# Fitting a nanobody to the helices and loop of a DinB family protein

The site on this DinB family protein posed a mixed chemical problem: nonpolar side chains lay beside acidic and basic ones, across helices and an adjoining loop. A binder that covers such a surface displaces water from both kinds of group, and any charge it buries needs a new partner.

The target sequence was: MAAYNAWQNGSLMSAADTLTEAARQEDRAAFFGSIQRTFSHLLWADTLWMSRFDRWDKPAGGIAESVQFVEDWDQLCALRADADAMIRNWAKKLDEGAVEGRLAWHSGALGRDVEKPLAVCITHFFNHQTHHRGQIHAMLTAAGARPGDTDLFAMPEAP

The starting binder, a 118-residue nanobody, was: EVQLVESGGGLVQPGGSLTLSCAASGFTLVFFAMAWYRQAPGKKRELVAAIRSSGDTEYMDSVKGRFTISRDNAKNSVYLQMNSLRAEDTAVYYCARYGKDSDDIDSWGQGTLVTVSS

Structure prediction before any mutation:
């Protein structure tokens, strides 16, 4: 899933990069408003989960501030690429023993400590990414950009 | 492989200034909390300054107003600007990366010696 994730993020970022800054920031009535705010939220959420999985530092702010996590587009693109590379390296180091454990954290949303199977948390991590990429894809096509293929089995081994 | 390489240590007179650098490799520094620690002969390592992924900083009381921690994400490096140096600042300075929770160090550099003497 990490390789697919990096491929899709690259595809959507490339499509978004063909738009003007104003077009990326335009409120399109999506859940987080704009293309750029949704990308910002997605990176914030990935950083939060990686703080639980692999010792990344927790991001500043909660979900309400996540849309402003990175406001500069060029910086957001660079950080997304770096995050995807690190997430891919993390996923390569996982073995079956690593996904059989449990993960504990304090849920601000629930106001209590929670503990869940690690495999389920990892599944949610990737599902959350796909969910928001679906929102971004819809906004990109509405704006006239052309994202690439989304079928997992269309993922190239080389260009 | 995570590596932290400090540089910039040396001999300096009291009241002088020095800049320490820590070049990180094997990870993207901006996603982690980073710190400078120091260890004087016969003493325990102590936190000097820390910088969070958010950019928020913390300093030990004795260095506030004299030391500044900063980072350069393009160079994947963290810095410690040390001004108004005193003899008690003499120590080996270590770059460190925090792991889970702010009190857990998962990687250390080799250290760079700072000597403050006339």
């Amino acid at each position: 899933m990490a390789a697919y994730n990096a491929w899709q993020n690259g595809s959507l970022m490339s499509a978004a990069d063909t738009l003007t800054e104003a077009a990326r920031q335009e409120d399109r009535a999506a859940f987080f408003g704009s293309i750029q705010r949704t990308f910002s939220h997605l990176l914030w959420a990935d950083t939060l989960w990686m703080s639980r999985f692999d010792r990344w530092d927790k991001p500043a702010g909660g979900i309400a501030e996540s849309v402003q996590f990175v406001e500069d587009w060029d910086q957001l693109c660079a950080l997304r690429a770096d995050a995807d590379a690190m997430i891919r390296n993390w996923a390569k180091k996982l073995d079956e023993g690593a996904v059989e454990g449990r993960l504990a954290w304090h849920s601000g949303a629930l106001g209590r400590d929670v503990e869940k199977p690690l495999a389920v948390c990892i599944t949610h991590f990737f599902n959350h990414q796909t969910h928001h990429r679906g929102q971004i894809h819809a906004m990109l096509t509405a704006a006239g950009a052309r994202p690439g293929d989304t079928d997992l089995f269309a993922m190239p081994e080389a260009p | 492989e995570v590596q932290l390489v400090e540089s910039g240590g040396g001999l300096v007179q009291p009241g002088g200034s020095l800049t320490l650098s820590c070049a990180a490799s094997g990870f993207t520094l901006v996603f982690f909390a980073m710190a400078w620690y120091r260890q004087a002969p016969g003493k325990k390592r102590e936190l000097v300054a820390a910088i969070r992924s958010s950019g928020d900083t913390e300093y030990m009381d004795s260095v506030k107003g004299r030391f500044t921690i900063s980072r350069d994400n393009a160079k994947n490096s963290v810095y410690l600007q040390m001004n108004s140096l005193r003899a008690e600042d003499t120590a080996v300075y270590y770059c460190a990366r925090y792991g889970k929770d702010s009190d857990d160090i998962d990687s250390w550099g080799q250290g760079t010696l700072v000597t403050v003497s006339s």

Every structure and every statement about binding here came from computation, not measurement. Residues are numbered sequentially along each chain, not by an antibody convention. Each candidate was made from, and compared with, the best design at that point, called the parent sequence. All substitutions were in the binder's recognition loops, CDR1, CDR2 and CDR3.

## CDR2 and CDR3 along the target's charged loop

Under Ser53Thr, in CDR2, the predicted affinity moved downward, and the parent sequence was kept. Binder Ser53 had rested against target Asp57, hydrogen bonding to it through both backbone and side chain, and had also bonded to the backbone of target Lys58. Threonine preserved all of this while adding a methyl group, so the contacts did not explain the decline.

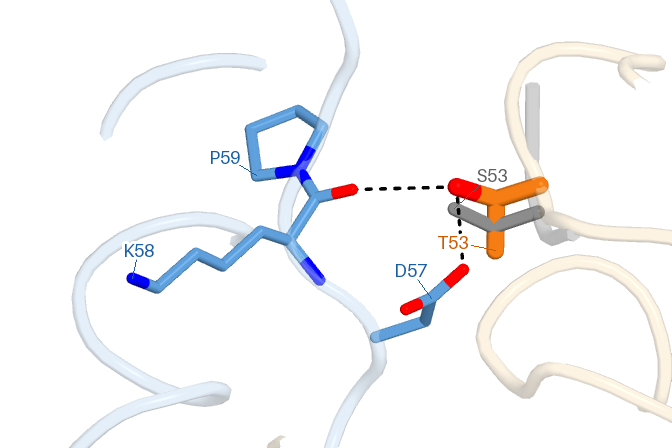
Ser53Thr beside target Asp57, Lys58 and Pro59, with the old side chain in gray, the new one in orange and target residues in blue. Each close-up shows one of several predicted models, with close polar atoms joined by dashes; some don't hold up in repeat predictions, and the text doesn't count them.

Lys100Ser, in CDR3, left the modelled stability of the complex about unchanged. The lysine had only grazed target Arg55, whereas serine settled against it and formed a hydrogen bond between the backbones. The closer contact brought no clear benefit, and the substitution was not carried forward.

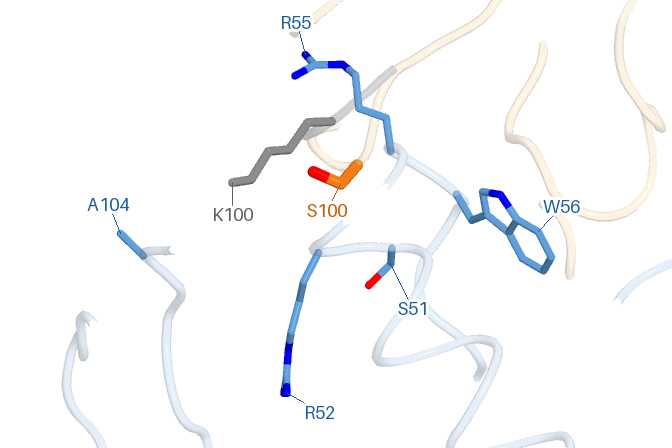
Lys100Ser near target Ser51, Arg55 and Trp56.

## The CDR1 aromatics and the CDR2 side chains

Phe27Asn + Phe31Ile + Phe32Tyr, all in CDR1, gave a large loss in predicted affinity. In the parent sequence, binder Phe27 had merely brushed target Met86, but Phe31 had nestled among target Trp56, Leu79, Asp82, Ala83 and Met86. Binder Phe32 had covered target Arg55, Trp56 and Met86. The candidate could not be placed reliably on the target. Disruption of this largely nonpolar cluster was a plausible cause, though no single substitution could be blamed from this result.

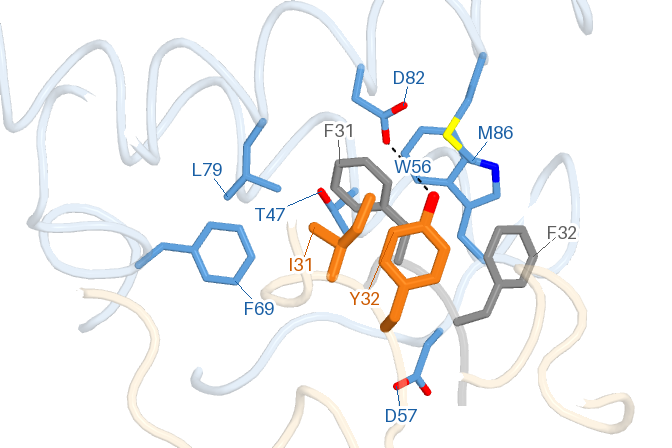
Phe31Ile and Phe32Tyr with target Trp56, Leu79, Asp82 and Met86.

Under Arg52Thr, in CDR2, the computed affinity fell sharply. Binder Arg52 had formed a salt bridge with target Asp57, and without it no convincing complex emerged. Threonine is short and neutral, so it probably left that carboxylate without a compensating charge.

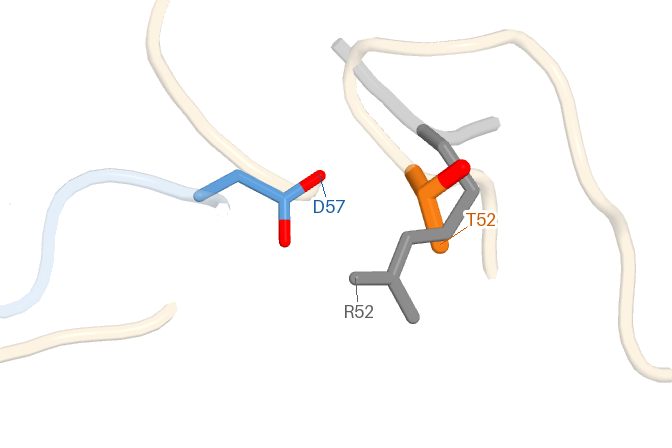
Arg52Thr opposite target Asp57.

Phe32Tyr on its own strongly destabilized the modelled complex. The phenylalanine had lain against target Arg55, Trp56 and Met86, while the tyrosine version had no dependable binding geometry. The only difference was a hydroxyl at the ring's tip, suggesting that this spot lacked either room or a hydrogen-bond partner for it.

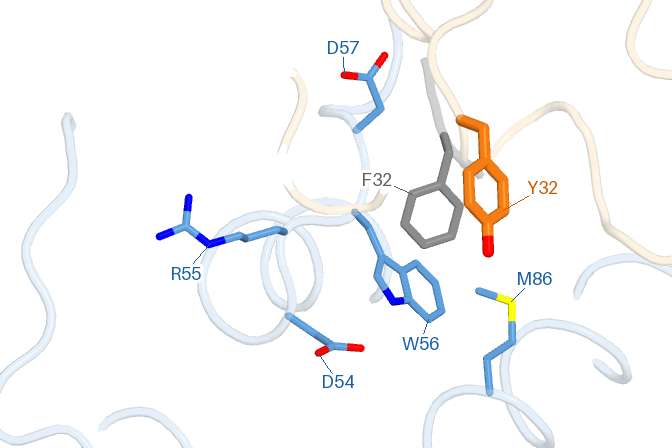
Phe32Tyr among target Arg55, Trp56 and Met86.

Ser53Tyr brought a gain in predicted affinity and became the parent sequence. Tyrosine gave up serine's side-chain hydrogen bonds to target Asp57 and Lys58 but kept the backbone bond to Asp57. Its ring lay against target Thr47, Asp57, Pro59 and Phe69, and it hydrogen bonded to Thr47. CDR1 also gained contacts: binder Thr28 met target Met86, binder Val30 met target Leu79, and binder Phe31 met target Thr47. The long aromatic side chain apparently covered surface that neither serine nor threonine could reach.

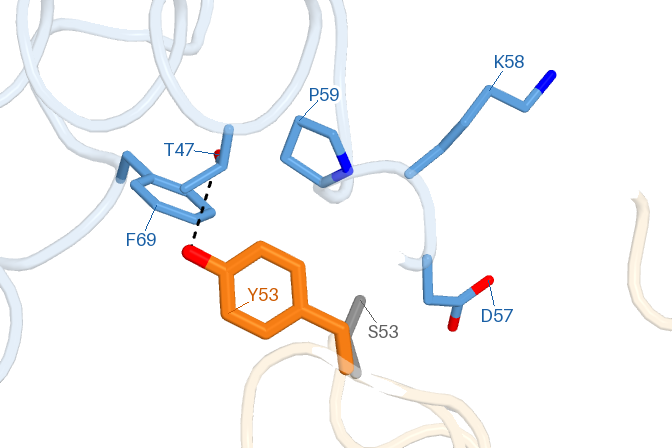
Ser53Tyr with target Thr47, Asp57, Pro59 and Phe69.

## Around target Asp57 and Arg55

Under Thr28Ser + Arg52Asp + Tyr53Ser, the expected affinity dropped steeply. Binder Thr28 had touched target Asp82 and Met86, while binder Arg52 and Tyr53 had both engaged target Asp57. No trustworthy bound arrangement remained. Serine at position 53 had supported a complex in the starting design, so the charge reversal facing target Asp57 was the likelier culprit, although it was not tested alone.

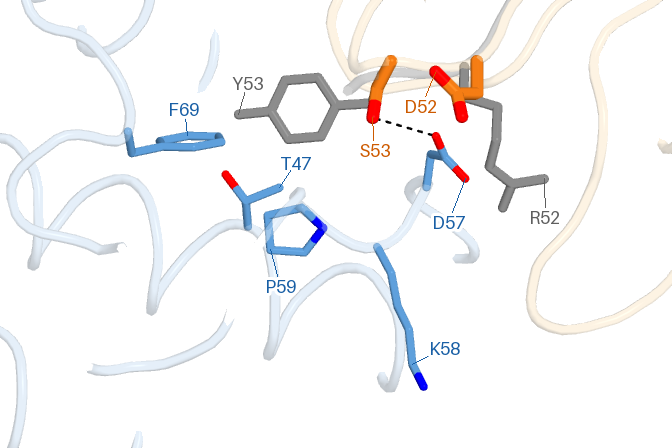
Arg52Asp and Tyr53Ser near target Thr47, Asp57 and Pro59.

Thr28Leu + Tyr53Asp + Ser54Asp severely destabilized the predicted complex, leaving its geometry unresolved. The candidate changed the CDR1 residue facing target Asp82 and Met86, removed the tyrosine ring, and replaced a CDR2 serine that had leaned on target Ala60. The new carboxylates may have been repelled by target Asp57, but their effect could not be separated from that of the leucine.

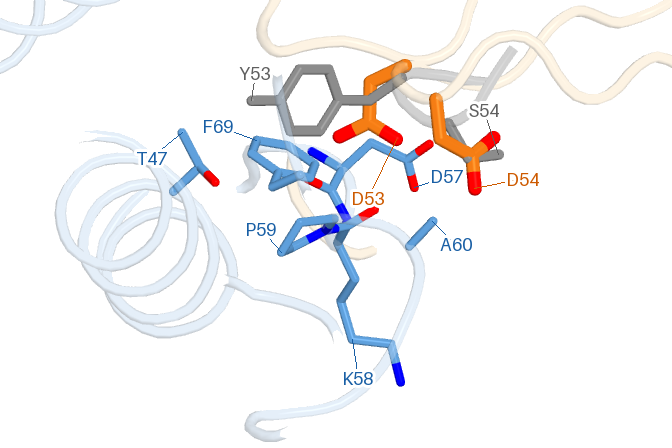
Tyr53Asp and Ser54Asp, laid onto the parent sequence's pose, near target Asp57, Pro59 and Ala60.

Phe32Tyr + Ser54Thr + Asp104Gly produced a large loss in computed affinity. Binder Phe32 had sat against target Arg55, Trp56 and Met86, and binder Ser54 against target Ala60. In CDR3, Asp104 had made a salt bridge with target Arg55, which glycine cannot do. The candidate found no credible position on the target. Because Phe32Tyr alone had done similar damage earlier, this revealed little about the other substitutions.

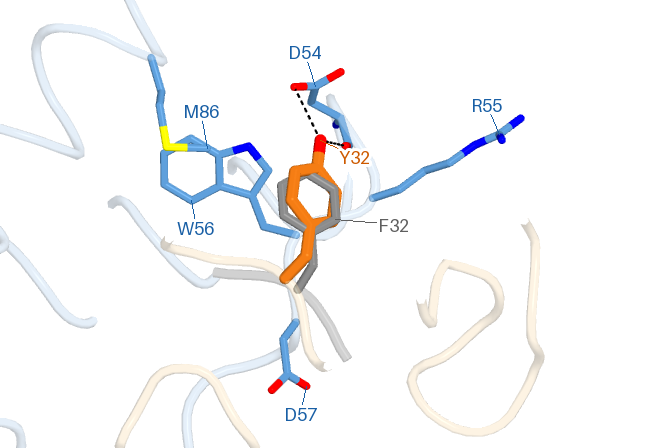
Phe32Tyr beside target Asp54, Arg55, Trp56 and Met86.

Under Tyr53Asp alone, the predicted affinity moved far downward. The ring that had spanned target Thr47, Pro59 and Phe69 was gone, and the binder's placement became uncertain. Small size was unlikely to be the whole reason, since serine had been tolerated here. A negative charge beside target Asp57 probably added to the cost.

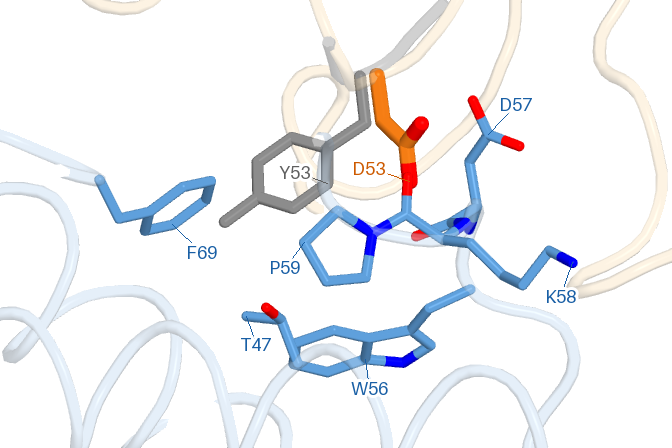
Tyr53Asp, laid onto the parent sequence's pose, with target Thr47, Asp57, Pro59 and Phe69.

## CDR1 against the helix, and the CDR3 flank

Phe31Ile greatly destabilized the computed complex. Binder Phe31 had fitted among target Thr47, Trp56, Leu79, Asp82, Ala83 and Met86, with its backbone hydrogen bonded to that of target Asp57. With isoleucine, no well-defined interface was found. Hydrophobicity alone seemed insufficient, as a shorter, branched side chain cannot fill the same space as a flat ring.

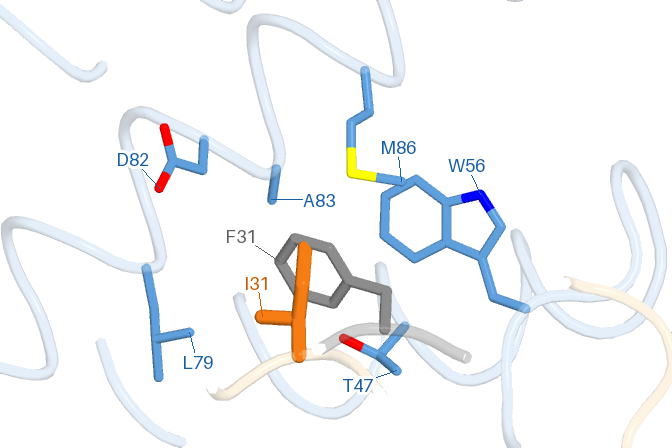
Phe31Ile among target Thr47, Trp56, Leu79 and Met86.

Thr28Asn gave a loss in predicted affinity. Threonine had contacted both Asp82 and Met86 on the target helix, whereas asparagine retained only Met86. The more polar amide, lacking threonine's branch near the backbone, may have fitted this surface less closely.

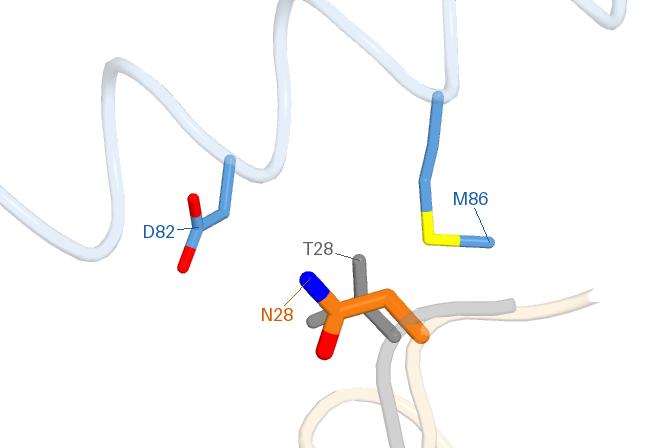
Thr28Asn facing target Asp82 and Met86.

Under Leu29Phe + Val30Ile + Tyr53Ser, the modelled affinity fell a long way. Binder Leu29 had made no consistent target contact, binder Val30 had touched target Leu79, and the return to serine removed the ring beside target Pro59 and Phe69. No reliable complex was obtained. Since the starting design had formed one with Ser53, the bulkier CDR1 residues probably contributed, perhaps by distorting their own loop.

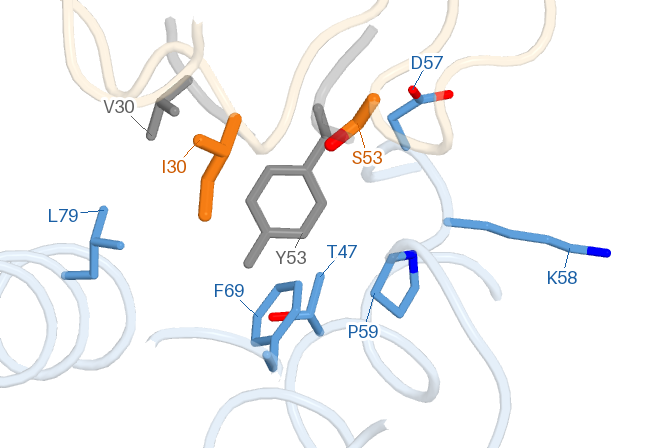
Val30Ile and Tyr53Ser with target Thr47, Asp57, Phe69 and Leu79.

Lys100Val sharply destabilized the predicted complex. In this parent sequence the lysine lay against target Arg55, and with valine the binder could not be positioned with confidence. Serine had been tolerated here before Tyr53 was introduced, so loss of charge was not an obvious explanation. Valine's branching may have disturbed the CDR3 backbone, but the contacts did not settle the question.

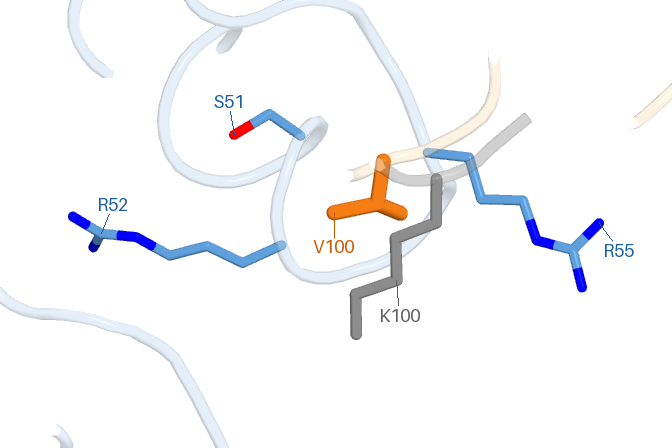
Lys100Val near target Ser51, Arg52 and Arg55.

Thr28Ile + Asp56Ser + Gly99His yielded a gain in computed affinity and was adopted. Binder Ile28 kept threonine's contacts with target Asp82 and Met86, using a similarly branched but wholly nonpolar side chain. Position 56, in CDR2, had no lasting target contact before or after. In CDR3, His99 pressed against target Arg55, which glycine had scarcely reached. Elsewhere, binder Asp101 gained close contact and a salt bridge with target Lys58, while binder Ser54 lost touch with target Ala60. Closer engagement by CDR3 may have helped, but no substitution could be credited individually.

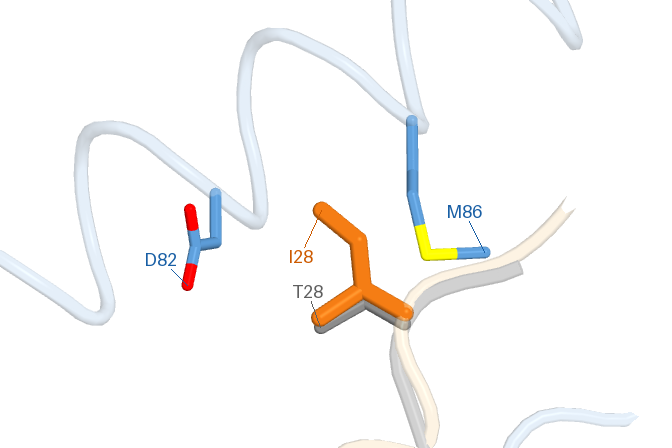
Thr28Ile facing target Asp82 and Met86.

## The interface as a whole

The best design overall carried Thr28Ile + Ser53Tyr + Asp56Ser + Gly99His. It was predicted to bind far better than the starting nanobody, although confidence in its modelled interface was only moderate.

Its sequence was: EVQLVESGGGLVQPGGSLTLSCAASGFILVFFAMAWYRQAPGKKRELVAAIRYSGSTEYMDSVKGRFTISRDNAKNSVYLQMNSLRAEDTAVYYCARYHKDSDDIDSWGQGTLVTVSS

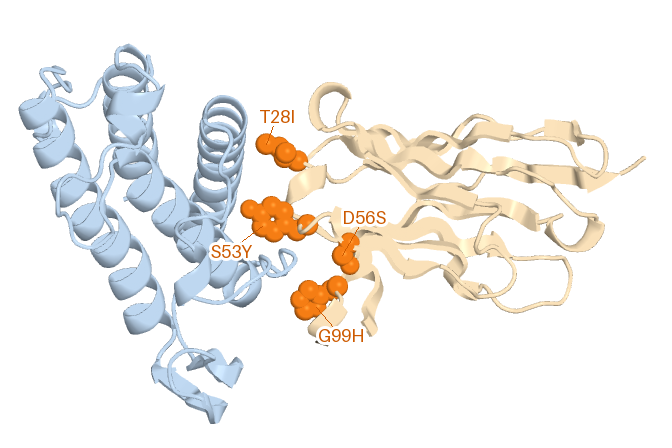
The whole final complex, with the target in pale blue, the binder in pale orange and the side chains that differ from the start as orange spheres.

On the nonpolar patch around target Trp56 and Met86, the predictions favored phenylalanine at binder positions 31 and 32, accompanied by Val30 and a branched residue, isoleucine or threonine, at 28. In CDR2 they favored arginine at 52 to pair with target Asp57, and tyrosine at 53 to reach target Thr47, Pro59 and Phe69. In the favored CDR3, His99 lay against target Arg55, while binder Ser102 hydrogen bonded to that arginine and binder Asp104 and Asp106 formed salt bridges with it. Binder Asp101 paired with target Lys58, though none of these CDR3 contacts was tested in isolation.

The predictions argued against exchanging the binder's ring at 31 for a branched chain, adding a hydroxyl at 32, or removing the positive charge at 52. They also disfavored aspartate or threonine at 53, asparagine at 28 and valine at 100. Overall, they favored well-fitted rings over the target's nonpolar surface, bordered by charges complementary to its loop.